# Fitting a minibinder to a thioesterase-like domain

An exposed strand edge and a stretch of greasy surface pose different chemical problems. The strand offers backbone hydrogen bonds that demand precise geometry, while the nonpolar surface calls for side chains of matching shape. This site has both, with charged residues alongside. It belongs to a fluoroacetyl-CoA-specific thioesterase-like domain-containing protein from Eubacteriales.

Target sequence: MEPGMTHTMSMTVEPQMTASSMKSGALAVFATPIMIAMMENVCMECVAPSLPEGQSTVGTLVNVTHEAPTPVGAEVRFSCTLREVDRRRLVFDVVAEDGMGVIGRGIHERFIVDSEKFEQKCRERGM

Starting binder: SALAEFEAAFDEMARENGGKITVNLPYLFSLSTLMEFYEKNEGKISLEELFETAEELFKEYMEE

Backbone model:
Amino acid sequence: MEPGMTHTMSMTVEPQMTASSMKSGALAVFATPIMIAMMENVCMECVAPSLPEGQSTVGTLVNVTHEAPTPVGAEVRFSCTLREVDRRRLVFDVVAEDGMGVIGRGIHERFIVDSEKFEQKCRERGM
Amino acid sequence: SALAEFEAAFDEMARENGGKITVNLPYLFSLSTLMEFYEKNEGKISLEELFETAEELFKEYMEE
Repeated sequence: MEPGMTHTMSMTVEPQMTASSMKSGALAVFATPIMIAMMENVCMECVAPSLPEGQSTVGTLVNVTHEAPTPVGAEVRFSCTLREVDRRRLVFDVVAEDGMGVIGRGIHERFIVDSEKFEQKCRERGM
Repeated sequence: SALAEFEAAFDEMARENGGKITVNLPYLFSLSTLMEFYEKNEGKISLEELFETAEELFKEYMEE
């Protein structure tokens, strides 16, 4: 696992992935929480092949913009670049793009965890 | 719906922070998983309580 690693994923916006907001007016467009979830997924998949069995990552920081609306049926591409590896802390640049250009971008941080230990903590909290 | 509530929260956060959405807390592998958990517990936990719980969980993980 080294800085400079990249990954890309794509999706098509489906009706259940939309919400209305002040920036979209009355129209239902690609929802910000879904954009963020996909930014996380692209980062997680970027580094997952480099992790030993029994390890995974959890998100610790999202600091991004959602700059443009995207309608149902449009394709969105998500890209990340691993910028920093500091022991268990990982820092990524992330970008989301549709056919009109960049729709969101920023920084995402993840932390390497022991999967079973973290899941056990989640279960203790009812999560 | 949980998606609509998260959208509203992030929209307000962006308005307050010059277009930036900043979430500084660990959560269960993905935001979609948090939204599913929130939906299953609708009316039992607020968004604020959900995020606080995720932060506490990570702190506990780190202390061991």

The binder has 64 residues, with three helices and a short strand between the first two. Each round tests a pair of substitutions against the incumbent, the best design so far. All structures and outcomes here come from computation, with no assay behind them.

## Round 1: D11N/F37R

The D11N/F37R variant's predicted affinity for the target is about the same as that of the starting design, which stays the incumbent. Binder position 11, in the first helix, only grazes the target either way. In the second helix, Phe37 packs on target Gly126 and Met127. Arginine keeps the Met127 contact and hydrogen-bonds to that residue's backbone, perhaps an even trade.

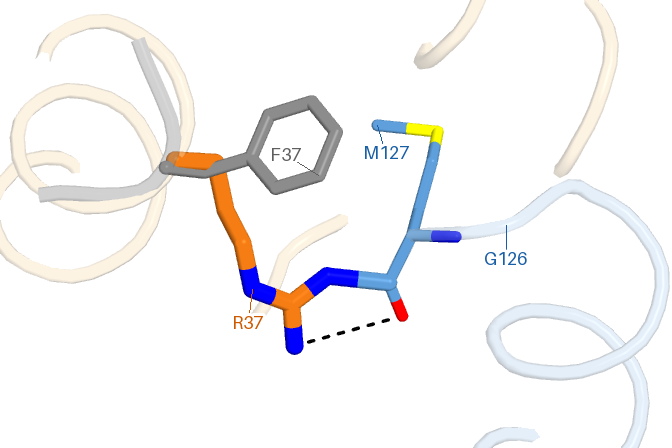
F37R beside target Gly126 and Met127, with the old side chain in gray, the new one in orange and target residues in blue. Throughout, dashed lines are the polar contacts of just the one model drawn; the discussion ignores those that don't recur across predictions.

## Round 2: E7D/L34A

As far as predicted binding goes, E7D/L34A is highly beneficial, and it becomes the incumbent. Like the glutamate it replaces, the binder's Asp7 packs on target Ala19 and Pro33 and hydrogen-bonds to the Thr32 backbone, though it gives up Ser21 and Ala31. Binder Leu34 only brushes target Met127, and alanine makes no lasting contact. These contacts do not explain so large a gain.

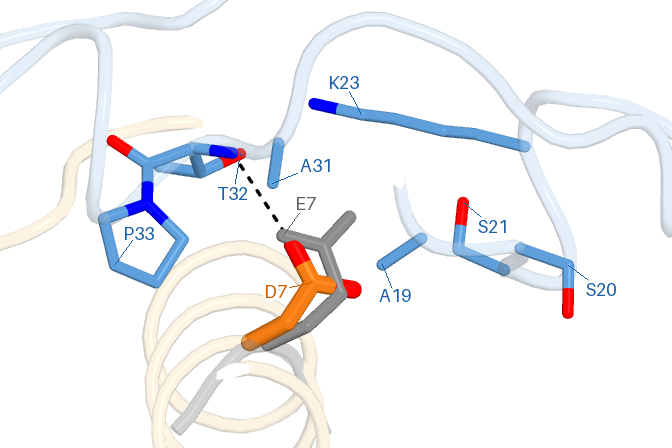
E7D with target Ala19, Ser21, Ala31, Thr32 and Pro33.

## Round 3: L28I/L31G

Of the two, the incumbent and the L28I/L31G variant, the better predicted binder is the incumbent, by far. Isoleucine at binder loop position 28 loses leucine's packing on target Met127. Glycine at 31 gives up packing on target Pro33 and Ile36 and a backbone hydrogen bond to Glu40, and it may loosen the second helix. Nearby, binder Tyr27 loses its backbone bond to target Gly59.

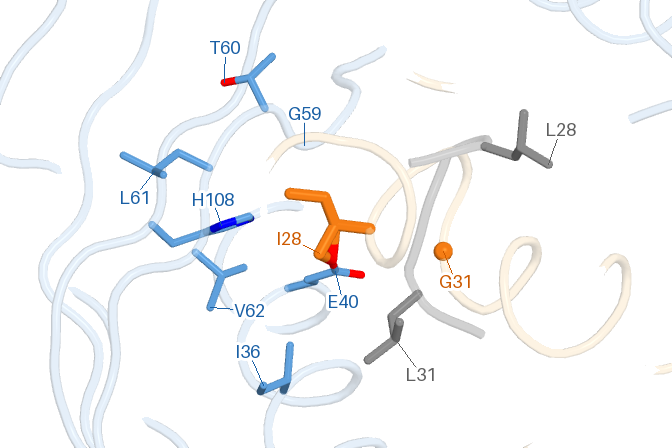
L28I/L31G near target Ile36, Glu40, Gly59 and Thr60, with the old binder laid onto the new pose.

## Round 4: K20D/P26M

If K20D/P26M were made, binding would probably be badly compromised. In the incumbent, Lys20 packs on target Thr65 and Pro26 lightly touches target Gly59 and Thr60. The variant cannot be placed with confidence, so its contacts are unknown. Losing proline's rigidity could disorder the loop after the binder's strand, but the charge reversal at 20 may matter too.

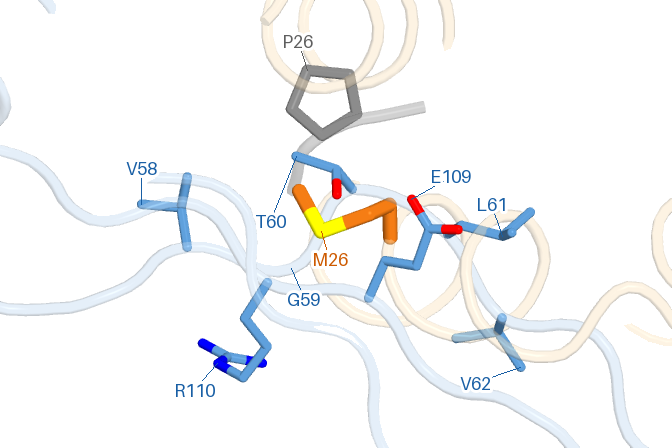
P26M near target Gly59 and Thr60, with the variant laid onto the earlier design's pose.

## Round 5: V23P/F37L

Introducing V23P/F37L is predicted to lower binding sharply. The binder's Val23 pairs backbone to backbone with target Val62. Proline, which has no amide hydrogen to donate, merely packs there. Binder residues 22, 24 and 25 lose their contacts with the target strand too, suggesting that the pairing comes undone. Leucine at 37 also drops phenylalanine's contact with target Met127.

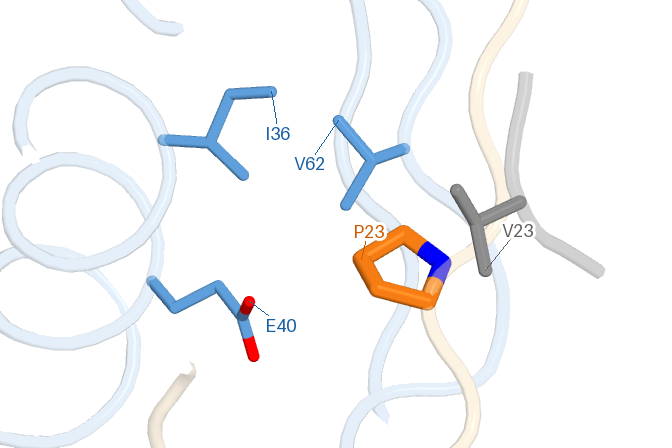
V23P with target Ile36, Glu40 and Val62, the old binder laid onto the new pose.

## Round 6: R15F/E60F

The R15F/E60F variant's computed affinity falls steeply. Binder Arg15 has only a glancing contact with target Met22, which phenylalanine loses. In the third helix, Glu60 forms a salt bridge with target Arg125, whereas Phe60 lies against target Lys121, Glu124 and Arg125. An aromatic ring is plausibly a poor replacement for an acid among these charges.

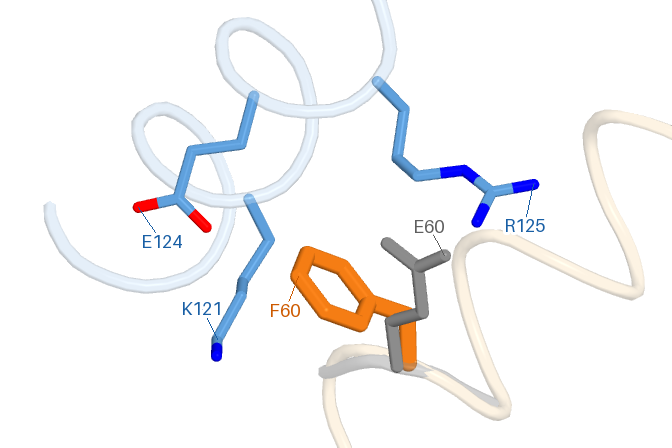
E60F with target Lys121, Glu124 and Arg125.

## Round 7: D7W/S30N

For predicted binding, D7W/S30N is highly detrimental. The variant has no reliable pose. Tryptophan may be too bulky for the spot where binder Asp7 meets the backbone of target Thr32, which accommodates either acid. Binder Ser30 only skims target Glu40 and Met44, but its replacement could contribute.

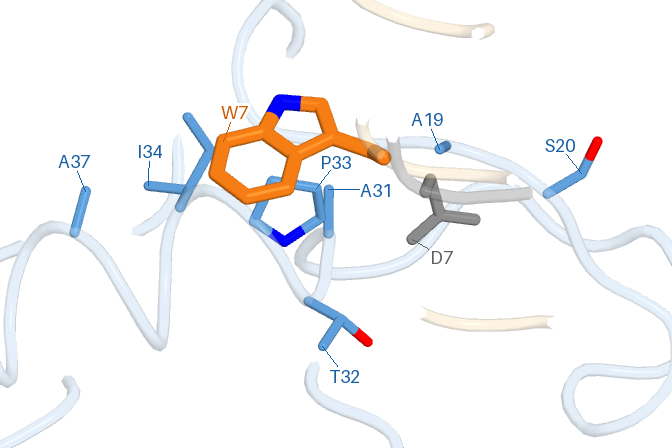
D7W near target Ala19, Thr32 and Pro33, with the variant laid onto the earlier design's pose.

## Round 8: F10L/F29L

Between the incumbent and F10L/F29L, the incumbent is by far the better predicted binder. Leucine at binder position 10 keeps target Thr32 and Pro33 but no longer reaches Ile36. The loop residue Phe29 packs on target Val58, Phe118 and Glu119, with a backbone hydrogen bond to Arg110. Leucine loses all of this and touches target Met127 instead, while binder Tyr27 loses its hold on target Glu40 and Gly59. The larger, flat ring may be what seats this loop.

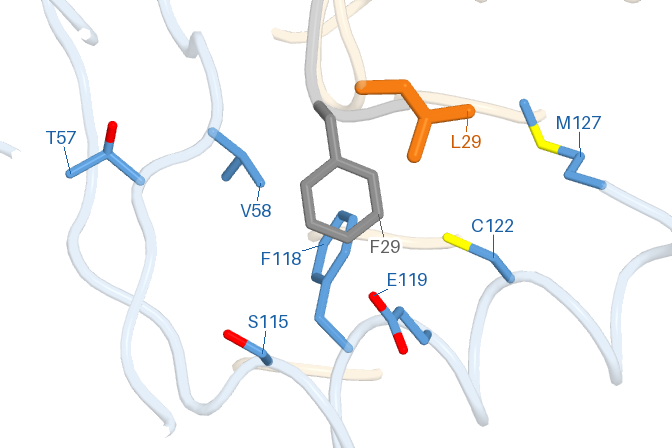
F29L with target Val58, Phe118, Glu119 and Met127.

## Round 9: R15P/F29R

If R15P/F29R were made, binding would probably suffer greatly. No trustworthy complex emerges, and both substitutions are suspect. Binder position 15 hardly meets the target, but proline there could break the first helix. Arginine at 29 brings a charge to where phenylalanine lies against the nonpolar Val58 and Phe118 of the target.

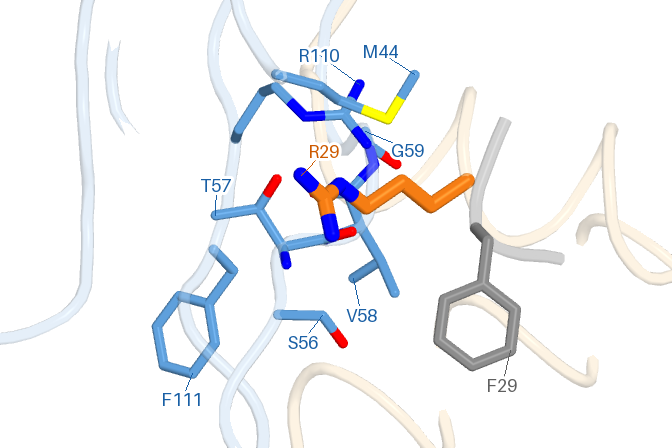
F29R near target Val58 and Arg110, with the variant laid onto the earlier design's pose.

## Round 10: L25A/E64D

Introducing L25A/E64D is expected to raise binding, and both substitutions are carried forward. Binder position 25 hydrogen-bonds to target Thr60 through the backbone, which alanine does as readily as leucine. At the binder's C-terminus, Asp64 keeps glutamate's salt bridge with target Lys121. Shorter side chains make the same bonds, so the contacts leave the gain unexplained.

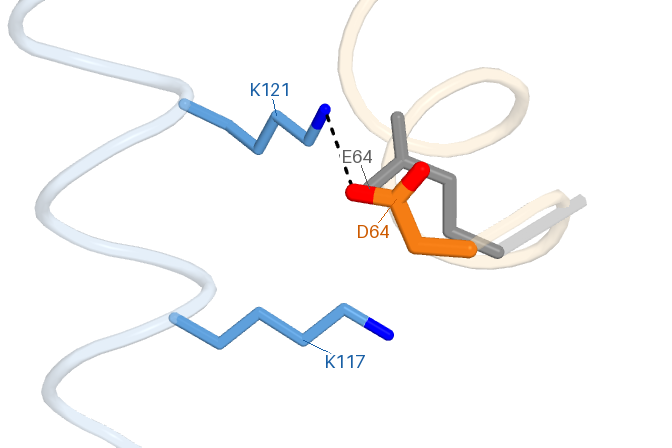
E64D with target Lys117 and Lys121.

## Round 11: M35Y/L57K

The M35Y/L57K variant's modelled affinity drops greatly, and its placement is uncertain. In the incumbent, Met35 rests on target Pro33, while Leu57 in the third helix packs among target Phe118, Lys121, Cys122 and Arg125. Lysine would put a positive charge in a nonpolar contact flanked by two more, and tyrosine could crowd the target's proline.

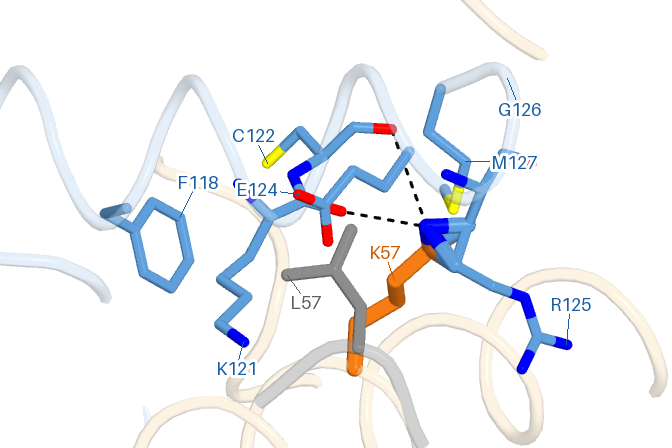
L57K with target Phe118, Lys121, Cys122 and Arg125.

## Round 12: K20Y/V23I

As far as modelled binding goes, K20Y/V23I is beneficial, and the variant takes over as incumbent. Where binder Lys20 packs only on target Thr65, tyrosine spreads across Asn63, Val64 and Thr65. Ile23, β-branched like valine and well suited to a strand, keeps the backbone bond to target Val62 and adds packing on it. Binder Ile21 also gains contact with target Thr32 and Ile36. Fuller packing along the strand probably outweighs the contacts lost by binder Leu3 and Asn24.

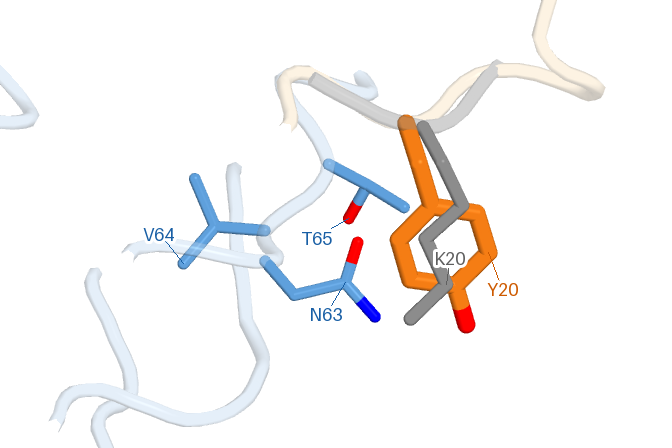
K20Y with target Asn63, Val64 and Thr65.

## Round 13: F29T/L31K

Set against F29T/L31K, the incumbent is much the better predicted binder. The variant finds no dependable position on the target. Threonine is probably too small to cover target Val58 and Phe118 as binder Phe29 does. Lysine at 31 might pair with target Glu40, but it would also replace leucine's nonpolar contact with target Ile36.

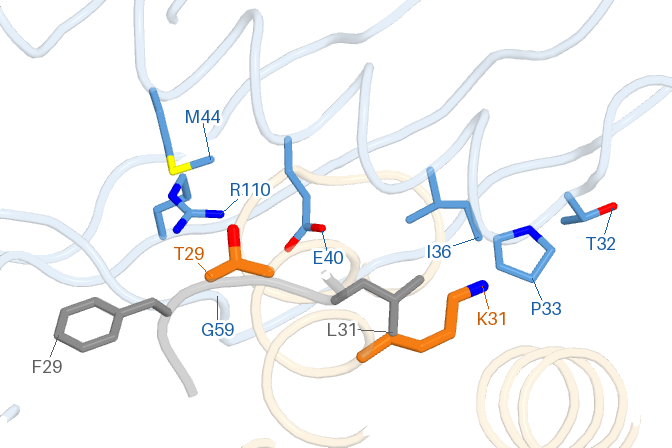
F29T/L31K near target Ile36, Glu40 and Arg110, with the variant laid onto the earlier design's pose.

## Round 14: L31Y/F58Y

Were L31Y/F58Y made, binding would probably be severely weakened. The pose is too uncertain to give contacts. Tyrosine may not fit where binder Leu31 meets target Ile36 and Glu40. At binder position 58 it adds only a hydroxyl, but that group could be left without a partner against target Val58 and Phe111.

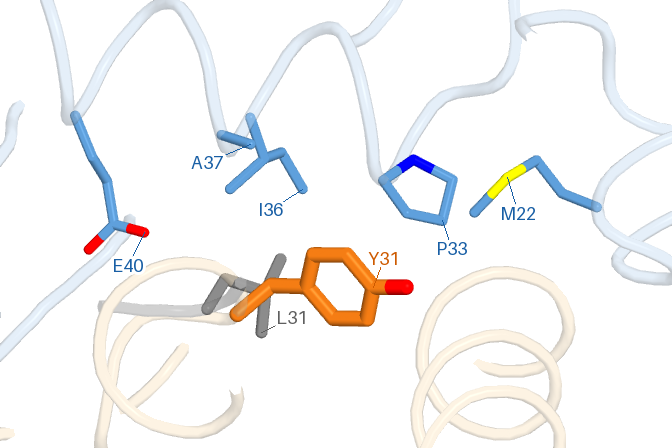
L31Y with target Pro33, Ile36, Ala37 and Glu40.

## Round 15: I21L/F58V

Introducing I21L/F58V is predicted to cut binding substantially. Leucine at binder position 21 keeps the backbone bond to target Val64 and the packing on Ile36, but loses Thr32 and Thr65. Valine at 58 still touches target Val58 but trades Phe111 for Phe118. Binder Ala25 loses its backbone bond to target Thr60, and binder Tyr27 its hydrogen bond to target Glu40, so the change in shape seems to unsettle the wider interface.

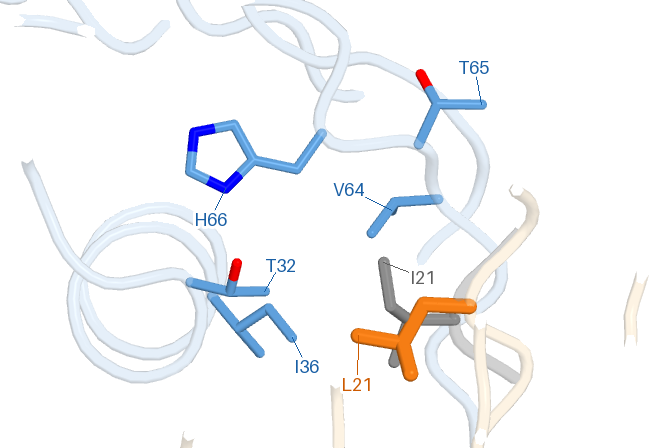
I21L with target Thr32, Ile36, Val64 and Thr65.

## Round 16: Y20H/L57V

The Y20H/L57V variant's predicted affinity is essentially maintained, and the incumbent stays. The binder's His20 packs on target Thr65 and hydrogen-bonds to Asn63, while binder Thr22 loses its own bond to that asparagine. Val57 touches the same four target residues as leucine. Alongside round 11, this suggests that staying nonpolar matters more at 57 than exact size.

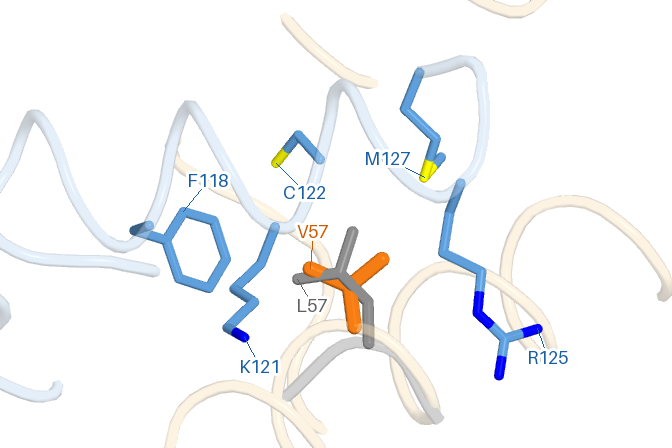
L57V with target Phe118, Lys121, Cys122 and Arg125.

## Round 17: L3H/Y61H

For computed binding, L3H/Y61H is detrimental. Binder Leu3 covers target Ala31, Pro33 and Ile34, and histidine keeps only Ile34 while adding a hydrogen bond to the Thr18 backbone. At binder position 61, histidine retains tyrosine's contacts with target Val113, Asp114 and Phe118 and picks up Lys121, but loses Lys117. Binder Leu57 also parts from target Phe118. Reduced nonpolar packing is a plausible cause.

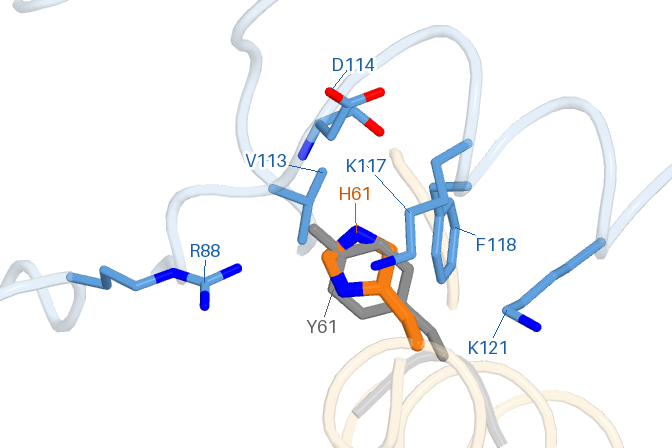
Y61H with target Val113, Asp114, Lys117, Phe118 and Lys121.

## Round 18: I21W/L28E

Of the incumbent and I21W/L28E, the incumbent is predicted to bind far better. The variant yields no convincing pose. Tryptophan may overfill the space where binder Ile21 packs against target Thr32, Ile36 and Thr65. Glutamate puts a charge where binder Leu28 lies on target Met127, which could also disturb its backbone bond to target Gly59.

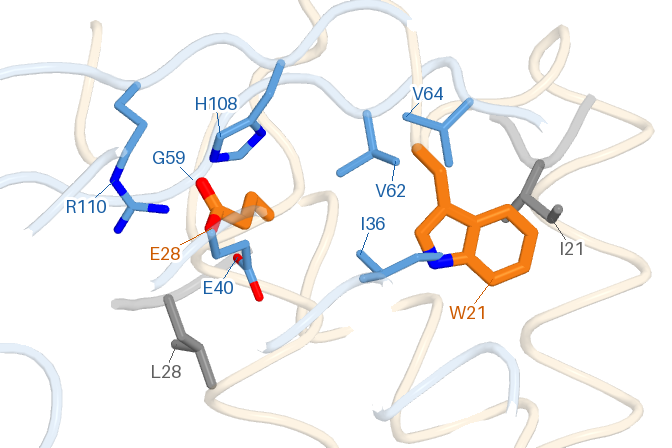
I21W/L28E near target Ile36, Gly59 and Val64, with the variant laid onto the earlier design's pose.

## What this target wants

The best design is the round 12 variant, which carries E7D/K20Y/V23I/L25A/L34A/E64D. It has a confidently modelled interface and is predicted to bind far better than the start.

Final binder: SALAEFDAAFDEMARENGGYITINAPYLFSLSTAMEFYEKNEGKISLEELFETAEELFKEYMED

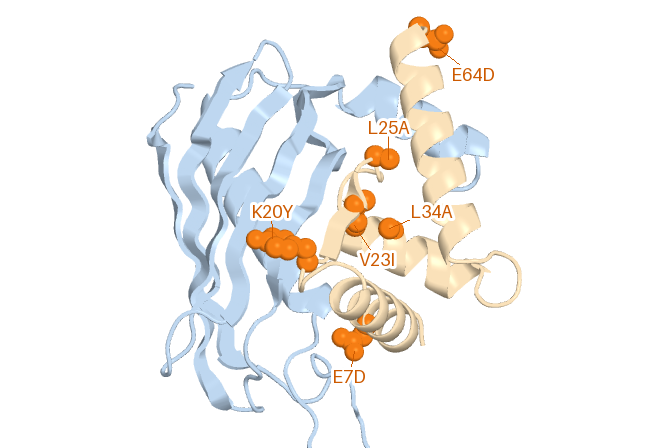
The final complex, with the target in pale blue, the binder in pale orange and side chains that differ from the start as orange spheres.

Because substitutions come in pairs, the preference at any one position is an inference. The predictions favor a binder whose backbone pairs with the target from Gly59 to Val64, using binder positions 21, 23, 25, 27 and 28. That stretch does best with β-branched isoleucines at 21 and 23 and a ring, tyrosine or histidine, at 20. Alanine suffices at 25, as it does at 34 in the second helix.

They also favor nonpolar cover on both sides of the strand. Binder Leu3, Phe10, Leu31 and Met35 cover the target's Thr32 to Ile36 region. Binder Phe29, Phe58 and Tyr61 meet the surface formed by target Val58, Phe111 and Phe118, helped by leucine or valine at 57, while Leu28 rests on target Met127. Acids suit the polar edges: binder Asp7 at the backbone of target Thr32, Glu60 at target Arg125 and Asp64 at target Lys121.

The predictions argue against proline in the strand or first helix, tryptophan at binder positions 7 or 21, charges at 28, 29, 31 or 57, and a ring in place of Glu60. Every variant that replaces the binder's Phe29, Leu31 or Phe58 fares far worse, so those are the first residues to keep.